The target is a DUF6455 domain-containing protein from Celeribacter, and the sequence used may cover just one domain of it.

Target sequence: MTKFGTFDTHAGLVERMASALGADLEEARQRGDGPTEEEARARVYRCISCTEPELCVKFLDAMRETGVPARAAPPYCRNKTDLERLASG

Starting nanobody: QLQLVESGGGLVQAGGSLRLSCTASGRADAMGWFRQGPGKEREFVALIQLDDGNTYYADSVKGRFTISRDNAKNTLYLQMNSLKSEDTAVYYCAAHGYGSSFYEHQTYWGKGTRVTVSS

Predicted starting complex, target first:
């Protein structure tokens, strides 16, 4: 059972969601193509306010098992618009 | 190291109000409240970003709880109104900050303050 009452857990969920959509936040940051510090922090803080973290984990686990990139983030994801835009380049 | 000291917890009747305070010894990028009820996982309650003041609330407390801060005193508040027995928990102040790079970040936790809502 994943513990959702920590910032570390949600930082990880943001990275997993970006990866599921076909973006690599860490690689983008290393290249200088990533968001500003403020944008990166906001993603984590939006995620921690999410009302459906258990559904989020189920979605991410399913995408990992299939290996098929998701076309869209789930509708409940607080970072949906932001991460979909990043993944589209 | 950032130190967080909560206060304001106690016993209150259902429907009542209580204000929690949390004094921080240093700066953070966000501060917030989490709570852990008996036999439950720690859950998010409220968060405020310290750079722009944006606030976030768990659905279970929206409209009843208000998070705020006093920058001069480096103090975070949680005003809890219309309290329910389900709000009984240990409330933890939390602060989150980034170090010298995006890849360095830490969460700091207070020791918690106990809130009991009696019916």
């Amino acid at each position: 059972m994943t513990k959702f009452g920590t910032f570390d857990t949600h930082a990880g969920l943001v990275e997993r969601m970006a990866s599921a959509l076909g973006a690599d936040l860490e690689e983008a940051r290393q290249r200088g193509d990533g968001p500003t510090e403020e944008e990166a922090r906001a993603r984590v803080y939006r995620c921690i306010s999410c009302t459906e973290p258990e559904l989020c984990v189920k979605f991410l686990d399913a995408m990992r098992e299939t290996g098929v990139p998701a076309r869209a983030a789930p509708p409940y994801c607080r970072n949906k618009t932001d991460l979909e835009r990043l993944a589209s380049g | 190291q950032l130190q967080l000291v909560e206060s304001g917890g106690g016993l209150v009747q259902a429907g009542g109000s209580l204000r929690l305070s949390c004094t921080a010894s240093g700066r953070a990028d966000a501060m917030g409240w989490f709570r852990q009820g008996p036999g439950k996982e720690r859950e998010f309650v409220a968060l405020i970003q310290l750079d722009d003041g944006n606030t976030y609330y768990a659905d279970s407390v929206k409209g009843r709880f208000t998070i705020s801060r006093d920058n001069a005193k480096n103090t975070l508040y949680l005003q809890m109104n219309s309290l329910k027995s389900e709000d009984t928990a240990v409330y933890y102040c939390a602060a989150h900050g980034y170090g010298s790079s995006f890849y360095e970040h830490q969460t700091y936790w207070g020791k918690g303050t106990r809130v009991t809502v009696s019916s």

The site centres on the target's helical stretch from E37 to S49, together with loop residues G5 and T6 and helical F7 and D8. Target E26, R29 and R78 add charged patches. Numbering runs sequentially along each chain and follows no antibody scheme. All structures and rankings here are computed predictions, with no experiment behind them.

## Variant 1: Q49E

Q49E, in CDR2, ranks lower than the starting design, which is the initial baseline. The glutamine rests against target Y45, while the glutamate variant has no reliable placement. The two side chains are nearly the same shape, so the likely cost is putting a charge beside an aromatic ring.

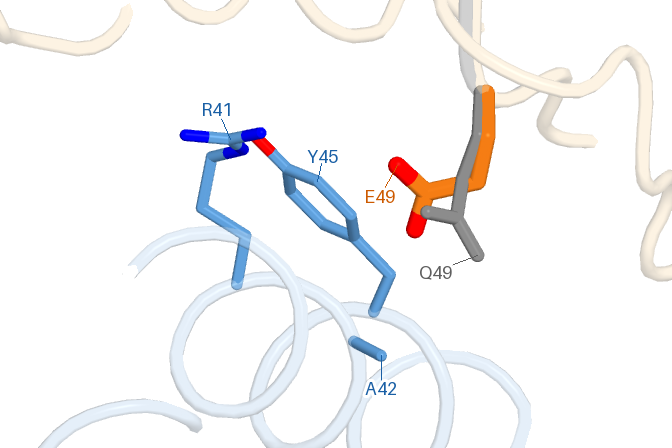
Q49E is overlaid on the baseline pose near target R41, A42 and Y45, with the old side chain gray, the new one orange and target residues blue. These views use one predicted model apiece and draw its polar contacts as dashes; the text goes by what most predictions agree on, which may be fewer bonds.

## Variant 2: F102S

With F102S in CDR3, the design ranks lower. The phenylalanine lies against target E37 and A40, and with serine the complex is uncertain. A small polar group probably cannot cover this helical surface as the ring does.

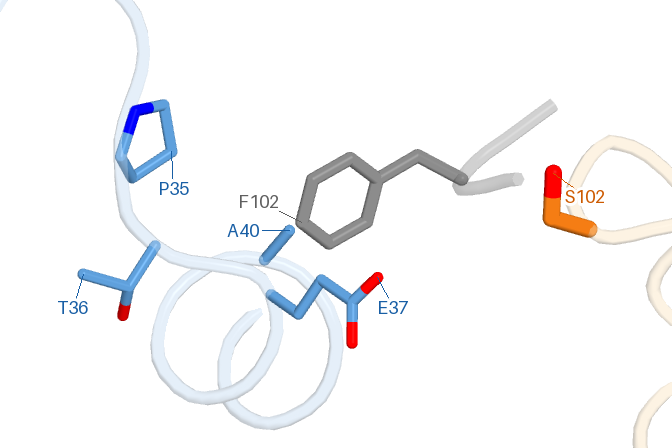
F102S is overlaid on the baseline pose near target P35, T36, E37 and A40.

## Variant 3: L47W + Y98I + Y103V

L47W + Y98I + Y103V ranks lower. In the baseline, binder L47, just before CDR2, touches target F7 and Y45. In CDR3, Y98 meets target R41, and Y103 meets target E26 and R29. The variant cannot be placed with confidence. Crowding by tryptophan or the loss of either tyrosine could be responsible.

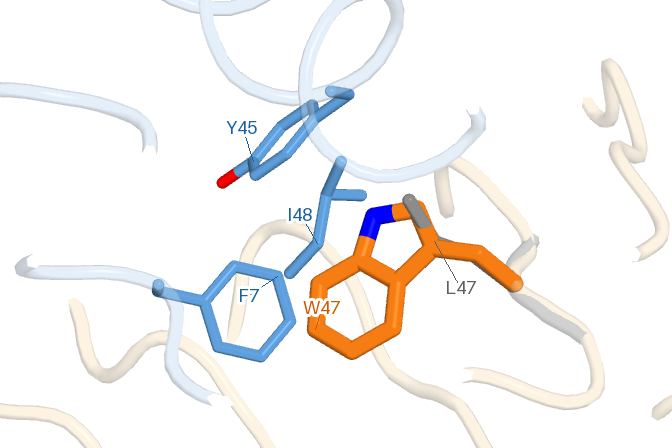
L47W is overlaid on the baseline pose near target F7, Y45 and I48.

## Variant 4: F102R

F102R ranks below the baseline. Arginine could in principle pair with target E37, but no dependable pose emerges. As with serine, the result suggests that the patch at target E37 and A40 prefers nonpolar cover.

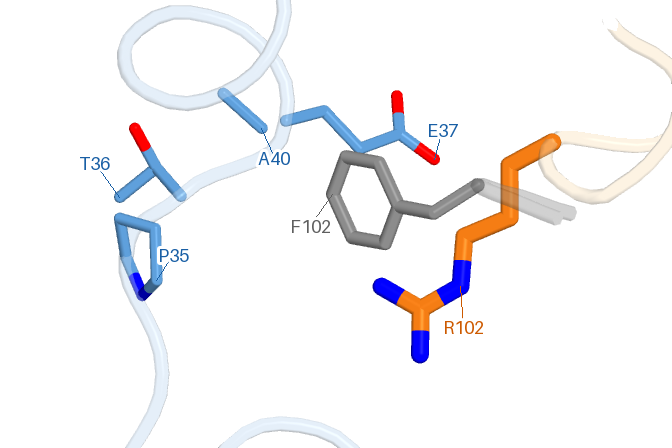
F102R is overlaid on the baseline pose beside target P35, T36, E37 and A40.

## Variant 5: H96Q

H96Q, near the start of CDR3, ranks lower. Histidine contacts target F7 and Y45 and hydrogen bonds to the latter, while glutamine's contacts are unresolved. Since glutamine can still form hydrogen bonds, the flat ring may be the important loss.

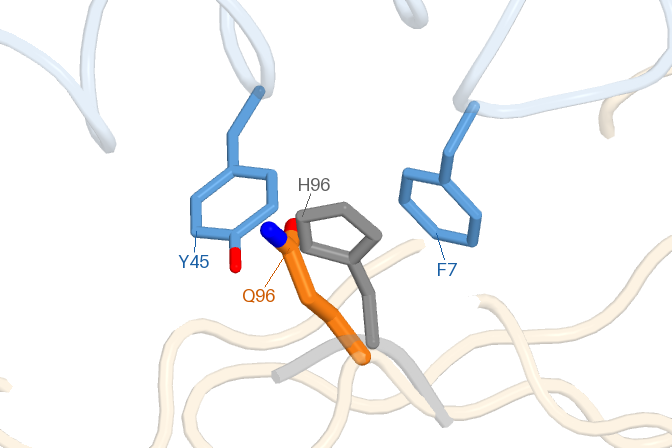
H96Q is overlaid on the baseline pose with target F7 and Y45.

## Variant 6: Y56W

The design ranks lower with Y56W, at the end of CDR2. Tyrosine lies across target Y45, R46 and S49, whereas tryptophan leaves the docking in doubt. The larger ring may fit this surface poorly.

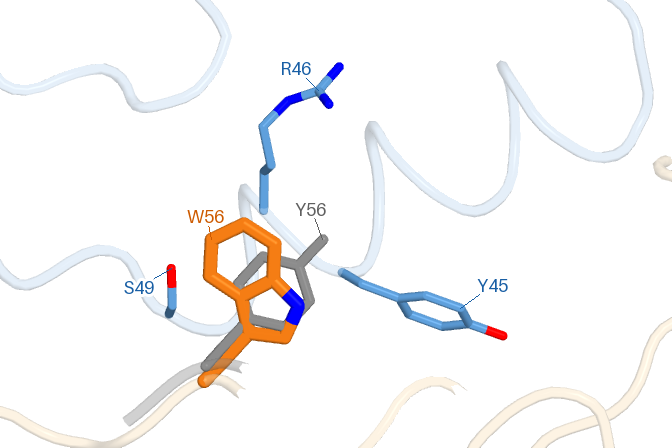
Y56W is shown with target Y45, R46 and S49.

## Variant 7: T107M

T107M, late in CDR3, ranks lower. Threonine sits against target F7, and no trustworthy pose shows where methionine goes. A short, branched side chain may suit this space better than a long, flexible one.

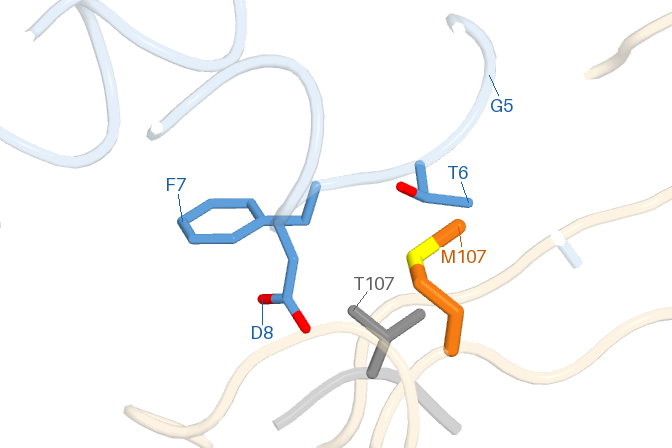
T107M is shown with target G5, T6, F7 and D8.

## Variant 8: D52N + H96F + Y98F

D52N + H96F + Y98F ranks far higher and becomes the baseline. In CDR2, D52 sits near the like-charged target E38, while neutral N52 has no stable contact. Binder F96 gives up histidine's contact with target F7 and hydrogen bond to Y45, and lies against target Y45 and I48. Binder F98 loses the tyrosine's contact with target R41.

Elsewhere, binder D29 gains packing and a hydrogen bond with target Y45, and binder H105 reaches target F7. Binder L47 and T107 lose target F7, and binder F34 loses target I48. Relief of repulsion and a more hydrophobic centre are both plausible causes, but no single edit can be credited.

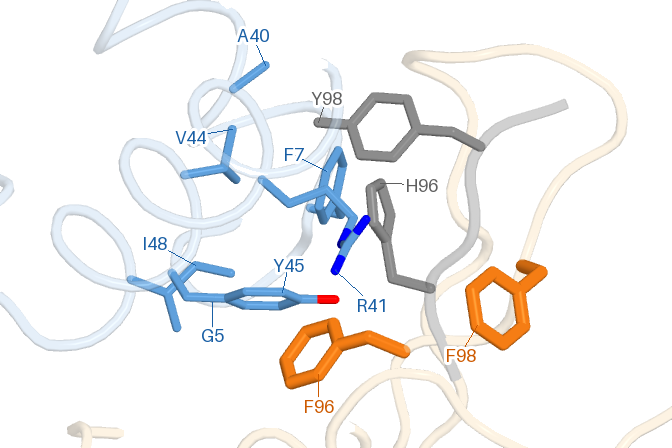
H96F and Y98F are shown with target G5, F7, A40, R41, V44, Y45 and I48.

## Variant 9: G97T

G97T, in CDR3, ranks higher and is carried forward. Neither residue makes a lasting target contact, so the effect appears indirect. Binder F98 now touches target F7 and R41, and the backbone of binder F102 hydrogen bonds to target E37. Meanwhile, binder D29 loses a salt bridge to target R41, along with its packing and hydrogen bond at Y45. Threonine is less flexible than glycine and may steady the loop in a useful shape.

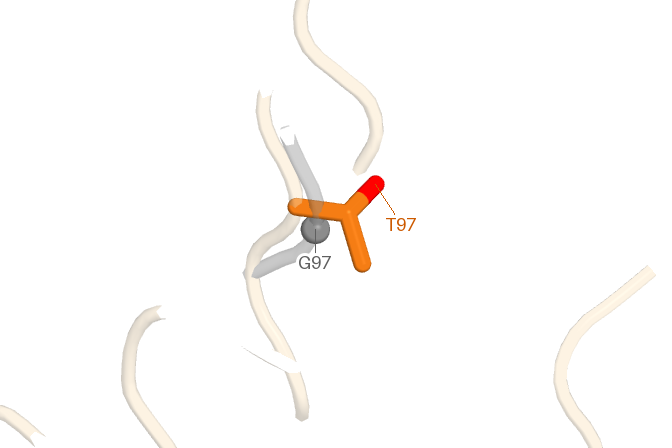
G97T is shown with no target residue close enough to draw.

## Variant 10: H105V

H105V, in CDR3, ranks far lower. Histidine lies against target F7 and D8, and the valine variant finds no convincing placement. A compact polar ring may suit this pairing of aromatic and acidic neighbours in a way valine cannot.

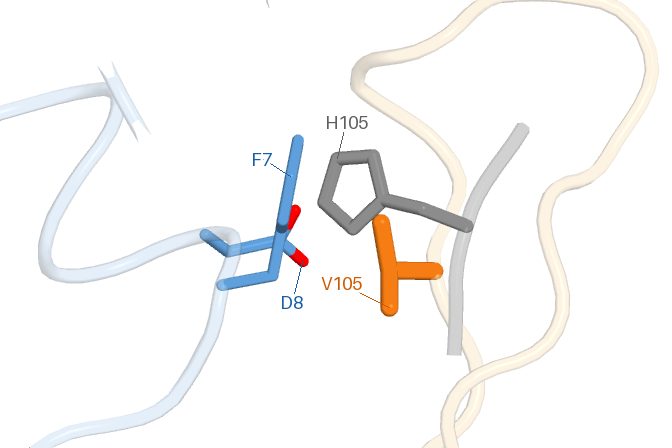
H105V is shown with target F7 and D8.

## Variant 11: F102I

With F102I, the design ranks lower. Isoleucine keeps the contacts with target F7, E37, A40 and R41, including the backbone hydrogen bond to E37, but does not reach V44. Binder F98 gains a contact with target Y45. Taken with the serine and arginine variants, this suggests that the position needs the ring's reach as well as its nonpolar character.

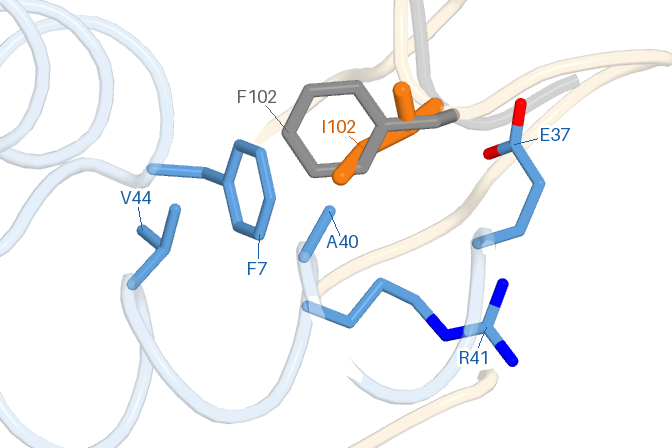
F102I is shown with target F7, E37, A40, R41 and V44.

## Variant 12: D29F

D29F, in CDR1, ranks far lower. The aspartate only grazes target R41 and Y45, and phenylalanine leaves the pose uncertain. Such light contacts do not explain so large a drop, though the negative charge near target R41 or the loop's shape could matter.

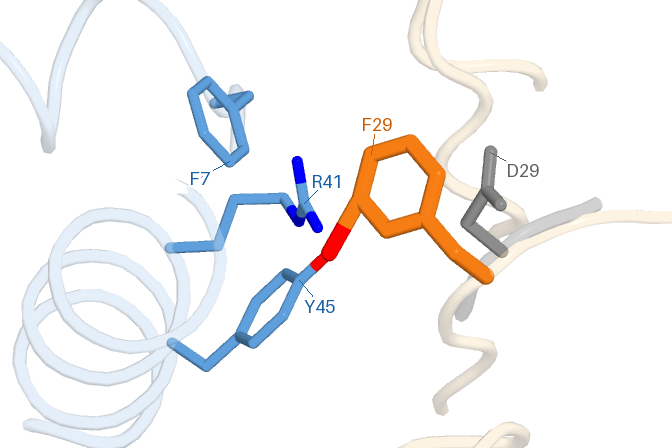
D29F is shown with target F7, R41 and Y45.

## Variant 13: H105Y

H105Y ranks far below the baseline. Tyrosine retains histidine's contact with target F7 but loses D8, and the backbone hydrogen bond from binder Y57 to target R78 also disappears. The longer side chain may shift how the whole nanobody sits.

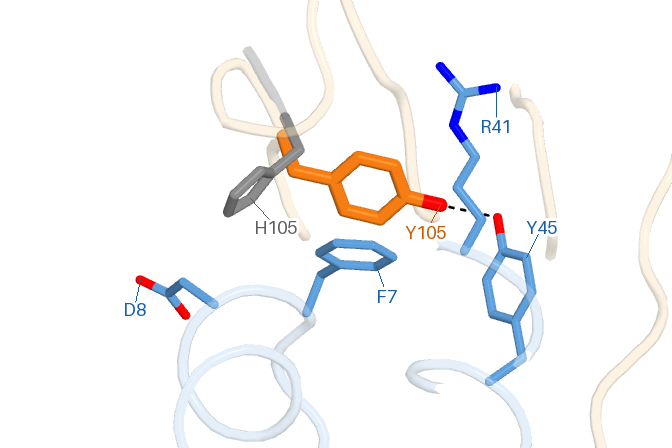
H105Y is shown with target F7, D8, R41 and Y45.

## Variant 14: L47T + S101F + H105A

L47T + S101F + H105A ranks far lower. In the baseline, binder L47 meets target Y45, S101 in CDR3 brushes target E37, and binder H105 covers target F7 and D8. The new complex is too uncertain to read. Losing histidine could be enough, given the single edits there, but the other changes may contribute.

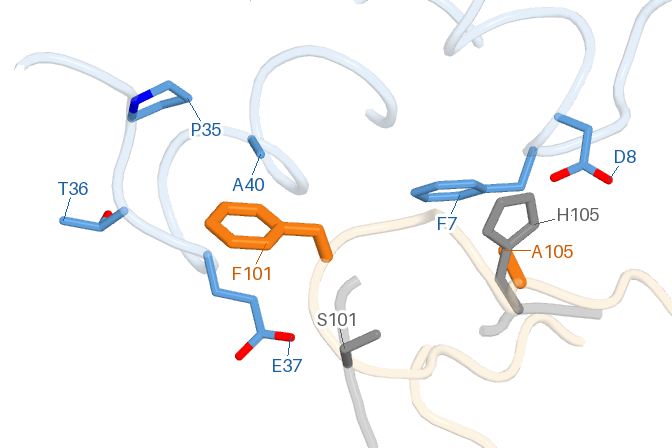
H105A and S101F are shown with target F7, D8, P35, T36, E37 and A40.

## Variant 15: F96H + F98Y + H105Y

The combination F96H + F98Y + H105Y ranks far lower. All three baseline residues touch target F7, and they also reach target I48, R41 and D8, respectively. The variant has no reliable pose. Because H105Y alone causes a large drop, the cost of restoring the starting residues at 96 and 98 cannot be separated out.

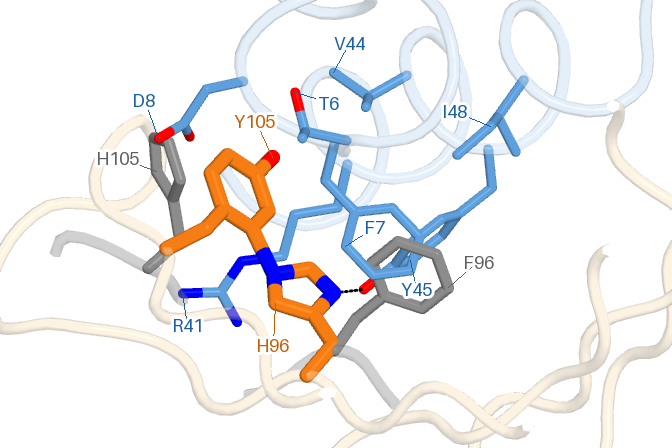
H105Y and F96H are shown with target T6, F7, D8, R41, V44, Y45 and I48.

## Variant 16: Q49E + E104S + H105Y

Q49E + E104S + H105Y ranks far lower. Local contacts do not explain this: binder E49 still meets target Y45, binder Y105 touches both target F7 and D8, and CDR3 position 104 has no stable contact either way.

The losses lie elsewhere. Binder Y56 leaves target S49, and binder Y57 and F102 lose their backbone hydrogen bonds to target R78 and E37. Tyrosine at 105 thus accompanies a large drop even when it reaches target D8, which hints at a problem of overall fit.

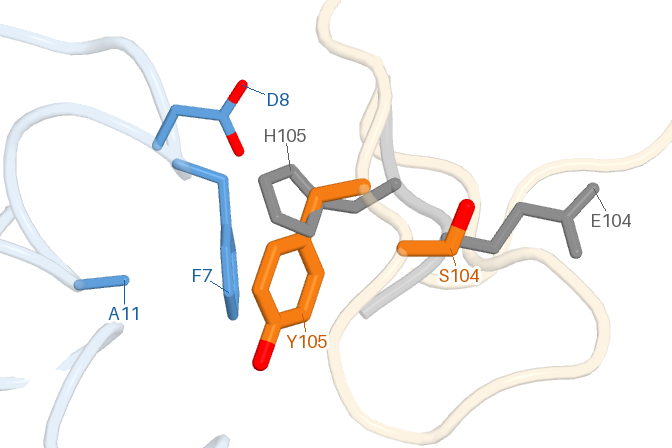
H105Y and E104S are shown with target F7, D8 and A11.

## Variant 17: F96Y

F96Y ranks higher and joins the baseline. The ring keeps its contacts with target F7 and I48, and the new side chain hydrogen bonds to the backbone of target G5. The gain probably comes from adding a hydroxyl that finds a partner without disturbing the packing.

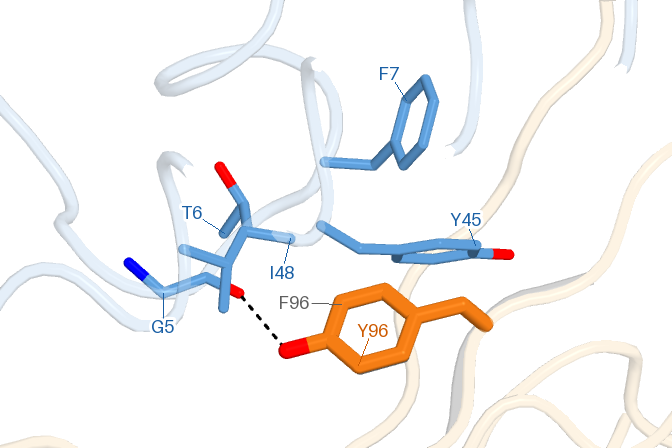
F96Y is shown with target G5, T6, F7, Y45 and I48.

## Variant 18: Y103D

Y103D ranks about level with the baseline and is not carried forward. Tyrosine hydrogen bonds to target E26 and R29 and leans on R29, while aspartate holds no steady contact. These interactions seem to add little, perhaps because water serves the charged target residues about as well.

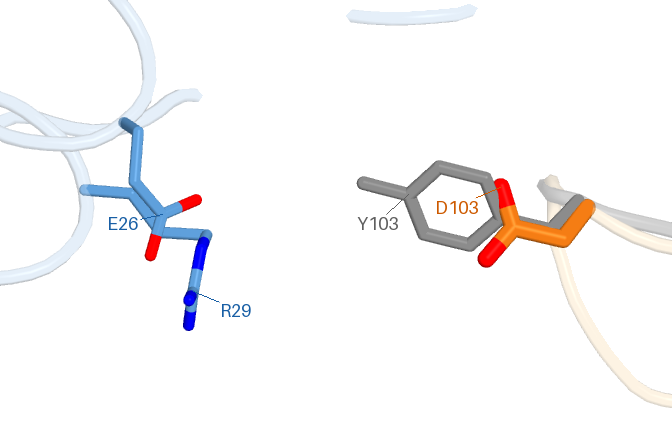
Y103D is shown with target E26 and R29.

## The highest-ranked design

Variant 17 is the best overall and ranks far higher than the start. It carries D52N + H96Y + G97T + Y98F, and its interface is predicted with confidence.

Final sequence: QLQLVESGGGLVQAGGSLRLSCTASGRADAMGWFRQGPGKEREFVALIQLDNGNTYYADSVKGRFTISRDNAKNTLYLQMNSLKSEDTAVYYCAAYTFGSSFYEHQTYWGKGTRVTVSS

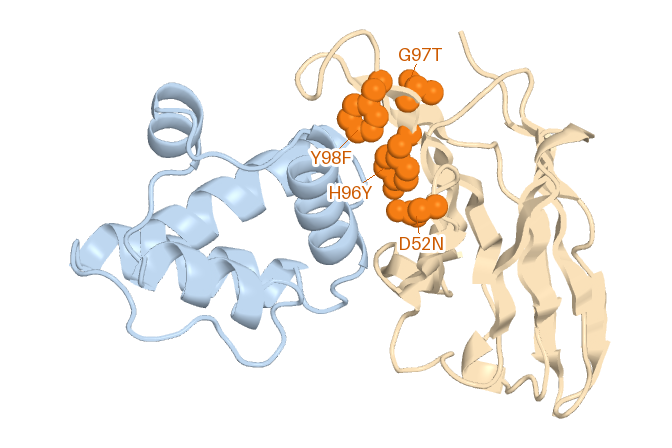
The final complex is shown with the target pale blue, the binder pale orange and the side chains that differ from the start as orange spheres.

## What this target wants

The predictions favor a cluster of CDR3 rings around target F7. Binder position 96 does best with tyrosine, which also reaches target I48 and the G5 backbone. Position 102 favors phenylalanine over target A40, R41 and V44, and position 105 favors histidine beside target D8. Threonine at 97 appears to support the loop. Binder F98 and a neutral N52 belong to the best design, though neither is tested alone.

Around target Y45, the predictions favor keeping binder Q49 neutral and Y56 a tyrosine. They disfavor phenylalanine at 29, methionine at 107, and small, charged or aliphatic residues at 102, and every tested replacement of binder H105 ranks far lower. Position 103, despite its modelled hydrogen bonds, accepts aspartate with little change.